The starting design is a 125-residue nanobody set against a TetR family transcriptional regulator from Actinomycetes. It rests on a helical face of the target, mainly through its CDR2 loop, with support from CDR3. The structures are computed, and every statement about binding is a prediction drawn from the modeled interface, not a measurement.

Target: MAPGAVPAAVPAASPPVDSVTVAITPPTGPPRSRAGRPGHDADSVLRTAVRVFNERGYEGTSMEDLARALGITKSAIYHHVSGKQELLRQALDRALDALFAVTAEPGAAAGPAIDRLEHVVRGSVTVLVAELPHVTLLLRVRGNTAVERRALARRREFDQIVAGLVREGAAAGEIRADIDPEIAGRLLFGMVNSLIEWYRPGRGLDGAELASVVAAVAFDGLRTEPRPTSQRPQPAAAAPPPDPPPR

Starting nanobody: EVQLLESGGGLVQPGGSLRLSCAASGRSISEFNMGWFRQAPGKGREFVATIMWISGSTYYGDSVKGRFTISRDNSKNTAYLQMNSLRAEDTAVYYCAALGPGRPLGLFPGGYAYWGQGTQVTVSS

Computed backbone of the complex, before any changes:
Amino acid sequence: MAPGAVPAAVPAASPPVDSVTVAITPPTGPPRSRAGRPGHDADSVLRTAVRVFNERGYEGTSMEDLARALGITKSAIYHHVSGKQELLRQALDRALDALFAVTAEPGAAAGPAIDRLEHVVRGSVTVLVAELPHVTLLLRVRGNTAVERRALARRREFDQIVAGLVREGAAAGEIRADIDPEIAGRLLFGMVNSLIEWYRPGRGLDGAELASVVAAVAFDGLRTEPRPTSQRPQPAAAAPPPDPPPR
Amino acid sequence: EVQLLESGGGLVQPGGSLRLSCAASGRSISEFNMGWFRQAPGKGREFVATIMWISGSTYYGDSVKGRFTISRDNSKNTAYLQMNSLRAEDTAVYYCAALGPGRPLGLFPGGYAYWGQGTQVTVSS
Repeated sequence: MAPGAVPAAVPAASPPVDSVTVAITPPTGPPRSRAGRPGHDADSVLRTAVRVFNERGYEGTSMEDLARALGITKSAIYHHVSGKQELLRQALDRALDALFAVTAEPGAAAGPAIDRLEHVVRGSVTVLVAELPHVTLLLRVRGNTAVERRALARRREFDQIVAGLVREGAAAGEIRADIDPEIAGRLLFGMVNSLIEWYRPGRGLDGAELASVVAAVAFDGLRTEPRPTSQRPQPAAAAPPPDPPPR
Repeated sequence: EVQLLESGGGLVQPGGSLRLSCAASGRSISEFNMGWFRQAPGKGREFVATIMWISGSTYYGDSVKGRFTISRDNSKNTAYLQMNSLRAEDTAVYYCAALGPGRPLGLFPGGYAYWGQGTQVTVSS
């Protein structure tokens, strides 16, 4: 039997665990809040904040800007969150939790390393499409605050999982050994991450179709047929493996 | 090789608290995601908590979320599990484990290479 819910971080798309208020909606049915607008719940506040952060930059966004975008007072926002840094934390955690949940899925946990890597790549594209504003914000983090530095640390942890899968696949003969696994991982996720620059939801491929295209390019390449082996770069005689870690 | 030794288990009444320690030797815990698992009689090992090696981000099993807190102190080379609001169903042998950083998020025992011997926690009236 697997440990409890797999994975404990799977509800990345749901509000933070300590947000008991997620189940508590703003008063429903009453007249619109200030200026006659409908009430907001914590999720709508977060979605609007992420949009404004992406449009104006996080540092350049004030609580007044958020109140204006929501059509409510600053006081009303403070009923949901302690401030804009908490909104940033929730947004970055939502994106990262979703990405880490991919690594906990059965397709990432068992089977040949190359298949597990493909699962992570496809799942990451799916997460990116589903959480596009949050992932966009995550990829623009600069590290100016403790919240941002923690998010960057989590990004490094994810990158190491990807590099580890490439390394494992190379050691098993499933992945070519002539490319540094860290470089391969960076290139794979450079391709995935580039989607934030041009992908528009609803204007072409859906998330599953996009994941398939990304996977085809990444794992099969662009040629209609592979080059004959004599034309491929020959791996240099493999460098001796590094000494094993100290016992 | 990292060697892990749990301590701090014992008998406690429902609603009580315990703090488990996992002292590591041989290598620094800063090299690993540290985790806690538990095994009640006749059951498999259940994921309890993990703490990530760079960010310090924590993940918890649903049955302990909000009651247990994993932490680490790199200067003492020790991971901790603070267990509050204990219940009879928390009775188990608790195991500390270490997972290398190039592995997927370790919510299952099968990915962990290094394990302690376990410490018994009994919650009883």

Numbering runs sequentially along each chain. In CDR2, Met52, Ile54 and Ser55 gather around target Glu157, while Ser57 and Tyr59 hydrogen-bond to target Arg150 and Arg154, respectively. In CDR3, Pro104 lies against target Thr103. Each trial alters the parent, the best design so far, and every replacement is in the nanobody.

The first trial puts proline in place of Gly100 and alanine in place of Pro104. Predicted binding is essentially unchanged, and the parent stays. Position 100 makes no lasting contact either way. In a shifted pose, Ala104 trades proline's packing on target Thr103 for light contact with Thr103, Ala108 and Ile161.

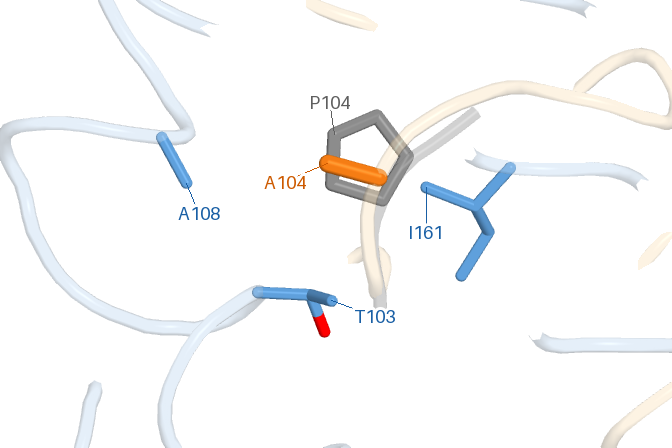
Alanine in place of Pro104 near target Thr103, Ala108 and Ile161, with the old side chain gray, the new one orange and target residues blue. The close-ups each come from a single predicted structure, whose polar contacts are dashed; the text follows the consensus of the predictions, so the two can differ.

With leucine in place of Ile54 and proline in place of Leu105, the nanobody is predicted to bind more tightly, and it becomes the parent. Leu54 keeps isoleucine's packing on target Ala153, Arg156 and Glu157 and its backbone hydrogen bond to Glu157. Pro105 gives up leucine's faint contacts. As the pose shifts, Trp53 settles against target Glu157 and Pro104 against Ile161, though Tyr59 loses its hydrogen bond. The gain may come from this reseating, and neither replacement can be credited alone.

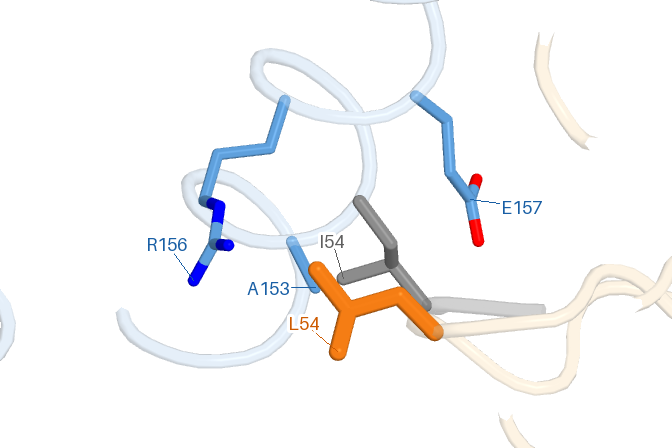
Leucine in place of Ile54 beside target Ala153, Arg156 and Glu157, with the old binder overlaid on the new pose.

Histidine in place of Leu54, with serine in place of Gly56, is predicted to diminish binding sharply. No reliable pose emerges, so new contacts cannot be read. A polar ring may fit poorly where leucine lay along the helix, or the loop may need glycine's flexibility.

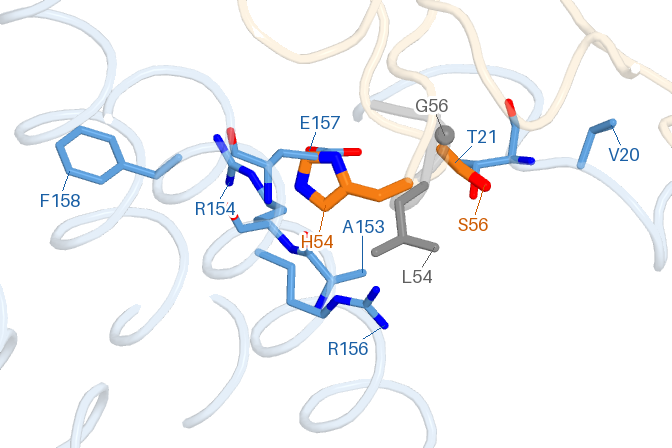
Histidine at 54 and serine at 56, overlaid on the parent's pose near target Ala153, Arg156 and Glu157.

Next come lysine in place of Ser55 and methionine in place of Pro104. Predicted binding is far weaker, with no dependable pose. Ser55 nestles against target Ala153 and Arg154 and hydrogen-bonds to Glu157 through both backbone and side chain. Lysine would remove the hydroxyl and bring a long, positive side chain near the arginine.

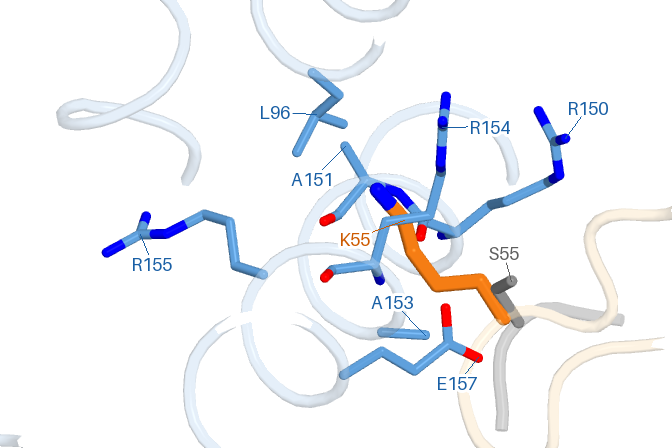
Lysine in place of Ser55, overlaid on the parent's pose near target Arg150, Ala153, Arg154 and Glu157.

Methionine in place of Asn33, together with glycine in place of Arg103, is computed to be highly unfavorable. The nanobody sits differently, and position 33 in CDR1 has no steady contact before or after. Arg103's salt bridge to target Glu168 is gone, a plausible part of the cost.

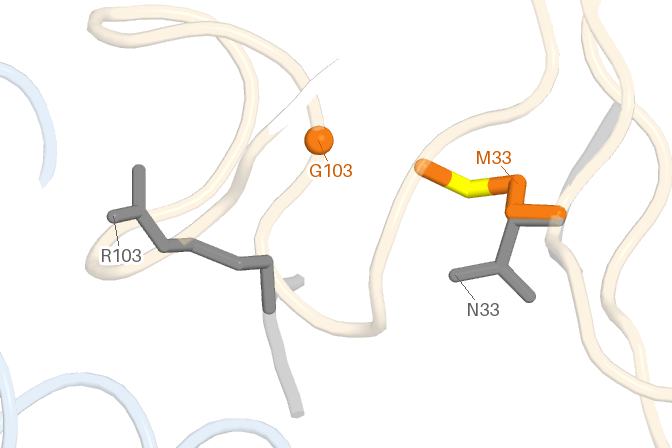
Glycine in place of Arg103 and methionine in place of Asn33, with the old binder overlaid on the new pose and no target residue close enough to draw.

A variant with histidine in place of Tyr59 and arginine in place of Pro104 is predicted to bind much more weakly. Its placement is uncertain. Tyr59 only grazes target Arg154 in the parent, so suspicion falls more on arginine, which brings bulk and charge to where proline met Thr103 and Ile161.

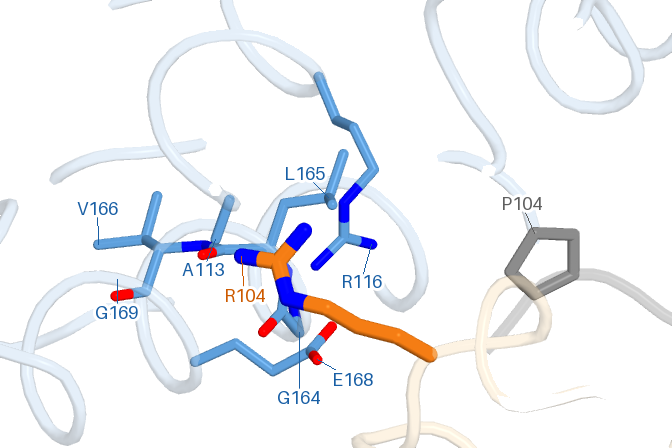
Arginine in place of Pro104, overlaid on the parent's pose near target Gly164, Leu165 and Glu168.

Proline in place of Leu54 and leucine in place of Pro105 leave predicted binding far weaker, without a trustworthy pose. Leucine at 105 merely restores the starting residue. Proline at 54 is the likelier problem, since it lacks a backbone NH and could disrupt the hydrogen bond to target Glu157.

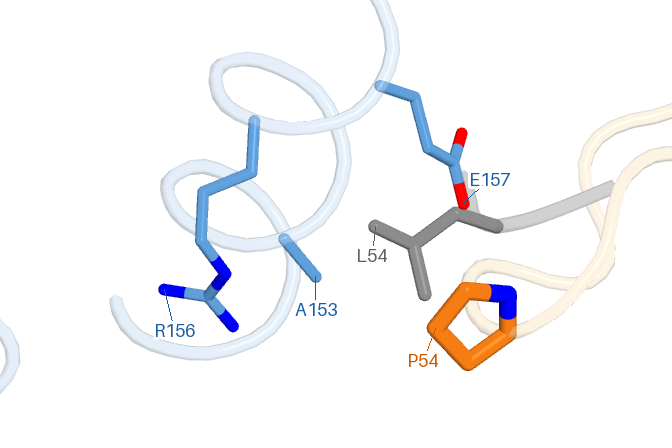
Proline in place of Leu54 beside target Ala153, Arg156 and Glu157.

Combining phenylalanine in place of Thr58 with aspartate in place of Pro104 is predicted to diminish binding greatly. The pose is unresolved. Thr58 only brushes target Ile24 in the parent, while aspartate would put a charge against nonpolar Ile161, probably shedding water with little compensation.

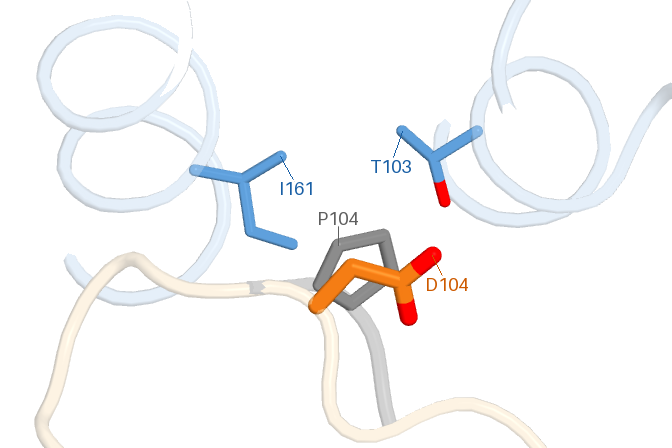
Aspartate in place of Pro104, overlaid on the parent's pose near target Thr103 and Ile161.

Tyrosine in place of both Leu54 and Pro104 is computed to be strongly unfavorable. No convincing arrangement is found. Both parent residues are aliphatic and already touch the target, so either site may lack room for an aromatic ring.

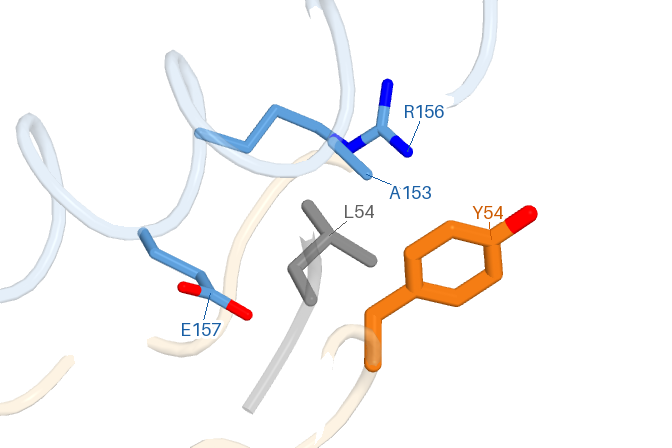
Tyrosine in place of Leu54 beside target Ala153, Arg156 and Glu157.

With tyrosine in place of Ser55 and threonine in place of Pro104, predicted binding is much weaker and the pose indeterminate. Tyrosine keeps a hydroxyl, but probably holds it too far out to reproduce serine's bond to target Glu157. Threonine adds a polar branch near target Ile161.

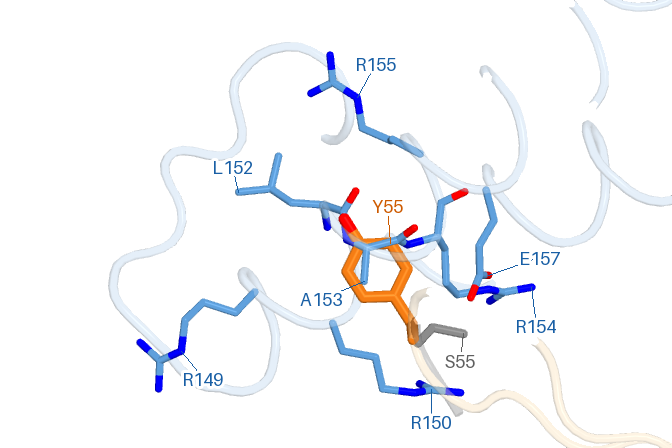
Tyrosine in place of Ser55, overlaid on the parent's pose near target Ala153, Arg154 and Glu157.

Aspartate in place of Gly56, paired with alanine in place of Pro104, is predicted to boost binding, and both are carried forward. The pose changes. Asp56 keeps glycine's light touch on target Glu157 and also brushes Pro11 and Ala13, in a loop near the target's N-terminus. Ala104 retains the packing on target Ile161 but not on Thr103. These modest changes do not clearly explain the gain, and the same alanine was part of a neutral pair earlier.

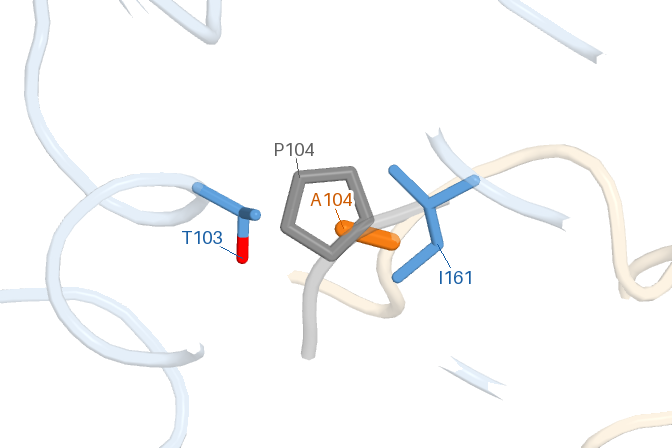
Alanine in place of Pro104 beside target Thr103 and Ile161.

Against this new parent, arginine in place of Ser55 and phenylalanine in place of Pro101 are computed to be very unfavorable. No pose can be assigned with confidence. Arginine again puts bulk and positive charge near target Arg154, and phenylalanine may crowd Glu157, Gln160 and Ile161, which proline just skims.

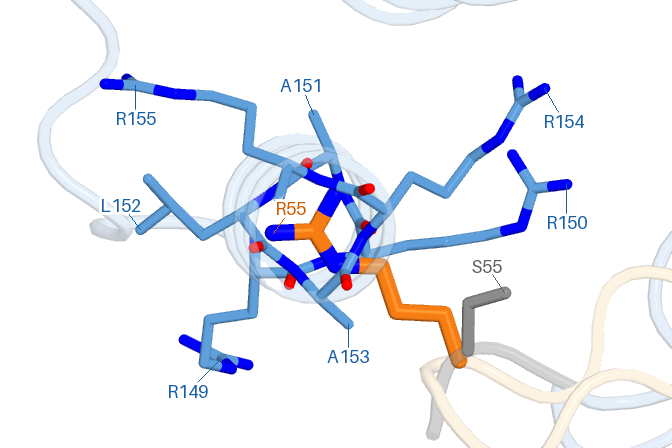
Arginine in place of Ser55, overlaid on the parent's pose near target Arg150, Ala153 and Arg154.

Given tyrosine in place of Phe32 and proline in place of Gly100, the nanobody is predicted to bind more weakly. It adopts another pose, but neither position holds a steady contact before or after, so the contacts leave the loss unexplained.

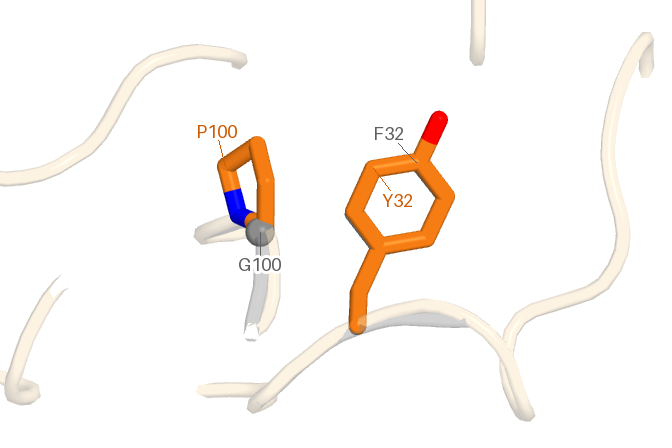
Tyrosine in place of Phe32 and proline in place of Gly100, with the old binder overlaid on the new pose and no target residue close enough to draw.

Arginine in place of Gly102 and valine in place of Arg103 leave predicted binding about level, and the parent is kept. In a different pose, Arg102 goes beyond glycine's glancing contacts, hydrogen-bonding to target Gln160 and forming salt bridges with Glu182 and Asp243, though it nears the like-charged Arg167. Val103 loses the bridge to target Glu168 and just reaches Ile161. The gains and losses may cancel.

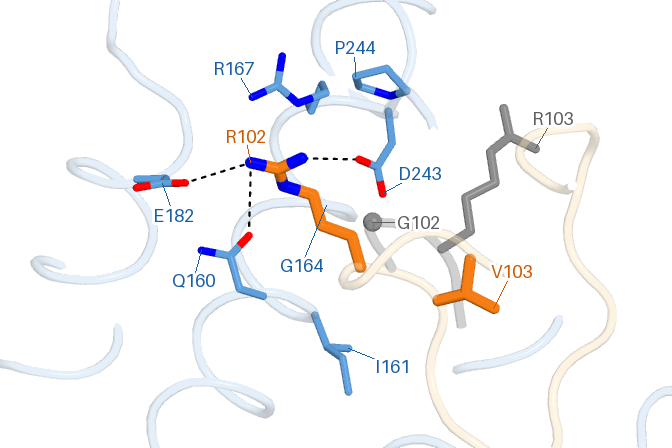
Arginine at 102 and valine at 103 near target Gln160, Ile161, Arg167, Glu182 and Asp243.

Tyrosine in place of Ser55, now with glycine in place of Leu107, is predicted to diminish binding severely. The pose is again uncertain. Leu107 has only slight contact with target Pro3, Gly4 and Ala5, so losing serine's close fit seems the likelier cause.

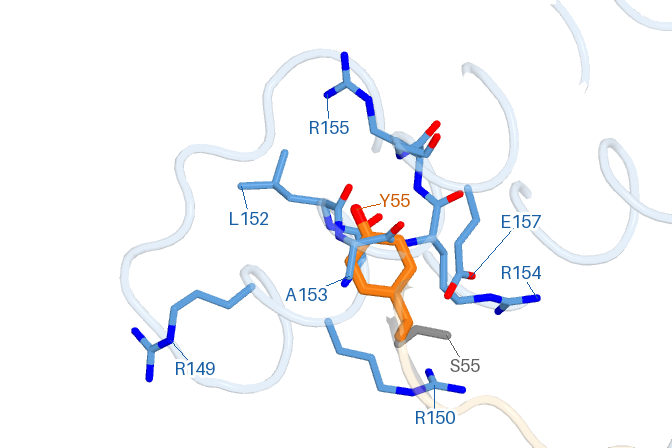
Tyrosine in place of Ser55, overlaid on the parent's pose near target Ala153, Arg154, Arg156 and Glu157.

The best design carries Leu54, Asp56, Ala104 and Pro105. It has a confidently modeled interface and is predicted to bind far more tightly than the start.

Final nanobody: EVQLLESGGGLVQPGGSLRLSCAASGRSISEFNMGWFRQAPGKGREFVATIMWLSDSTYYGDSVKGRFTISRDNSKNTAYLQMNSLRAEDTAVYYCAALGPGRAPGLFPGGYAYWGQGTQVTVSS

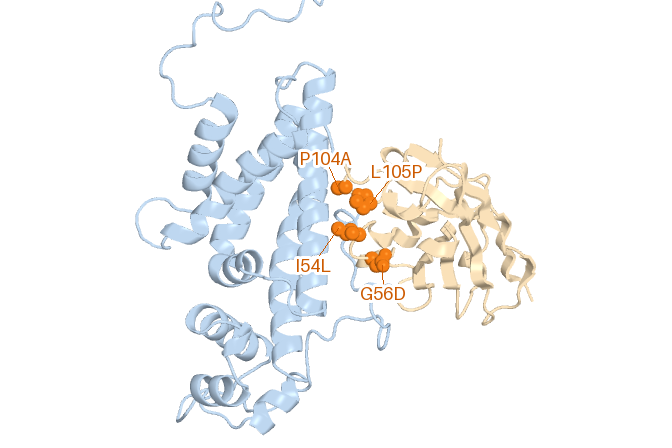
The final complex, with the target pale blue, the binder pale orange and side chains that differ from the start as orange spheres.

The predictions favor a CDR2 fitted closely around target Glu157: Met52 and Trp53 for packing, an aliphatic residue such as leucine at 54, and small, hydrogen-bonding serines at 55 and 57, the latter facing target Arg150. In CDR3 they favor a compact nonpolar residue at 104 against target Ile161, and an arginine within reach of an acidic partner, as Arg103 is of target Glu168. The nanobody's Tyr59 and Phe108 add packing on the target's N-terminal segment. Since replacements came in pairs, the cautions are inferences: avoid rings at 54, bulky or positive side chains at 55, and large or polar ones at 104.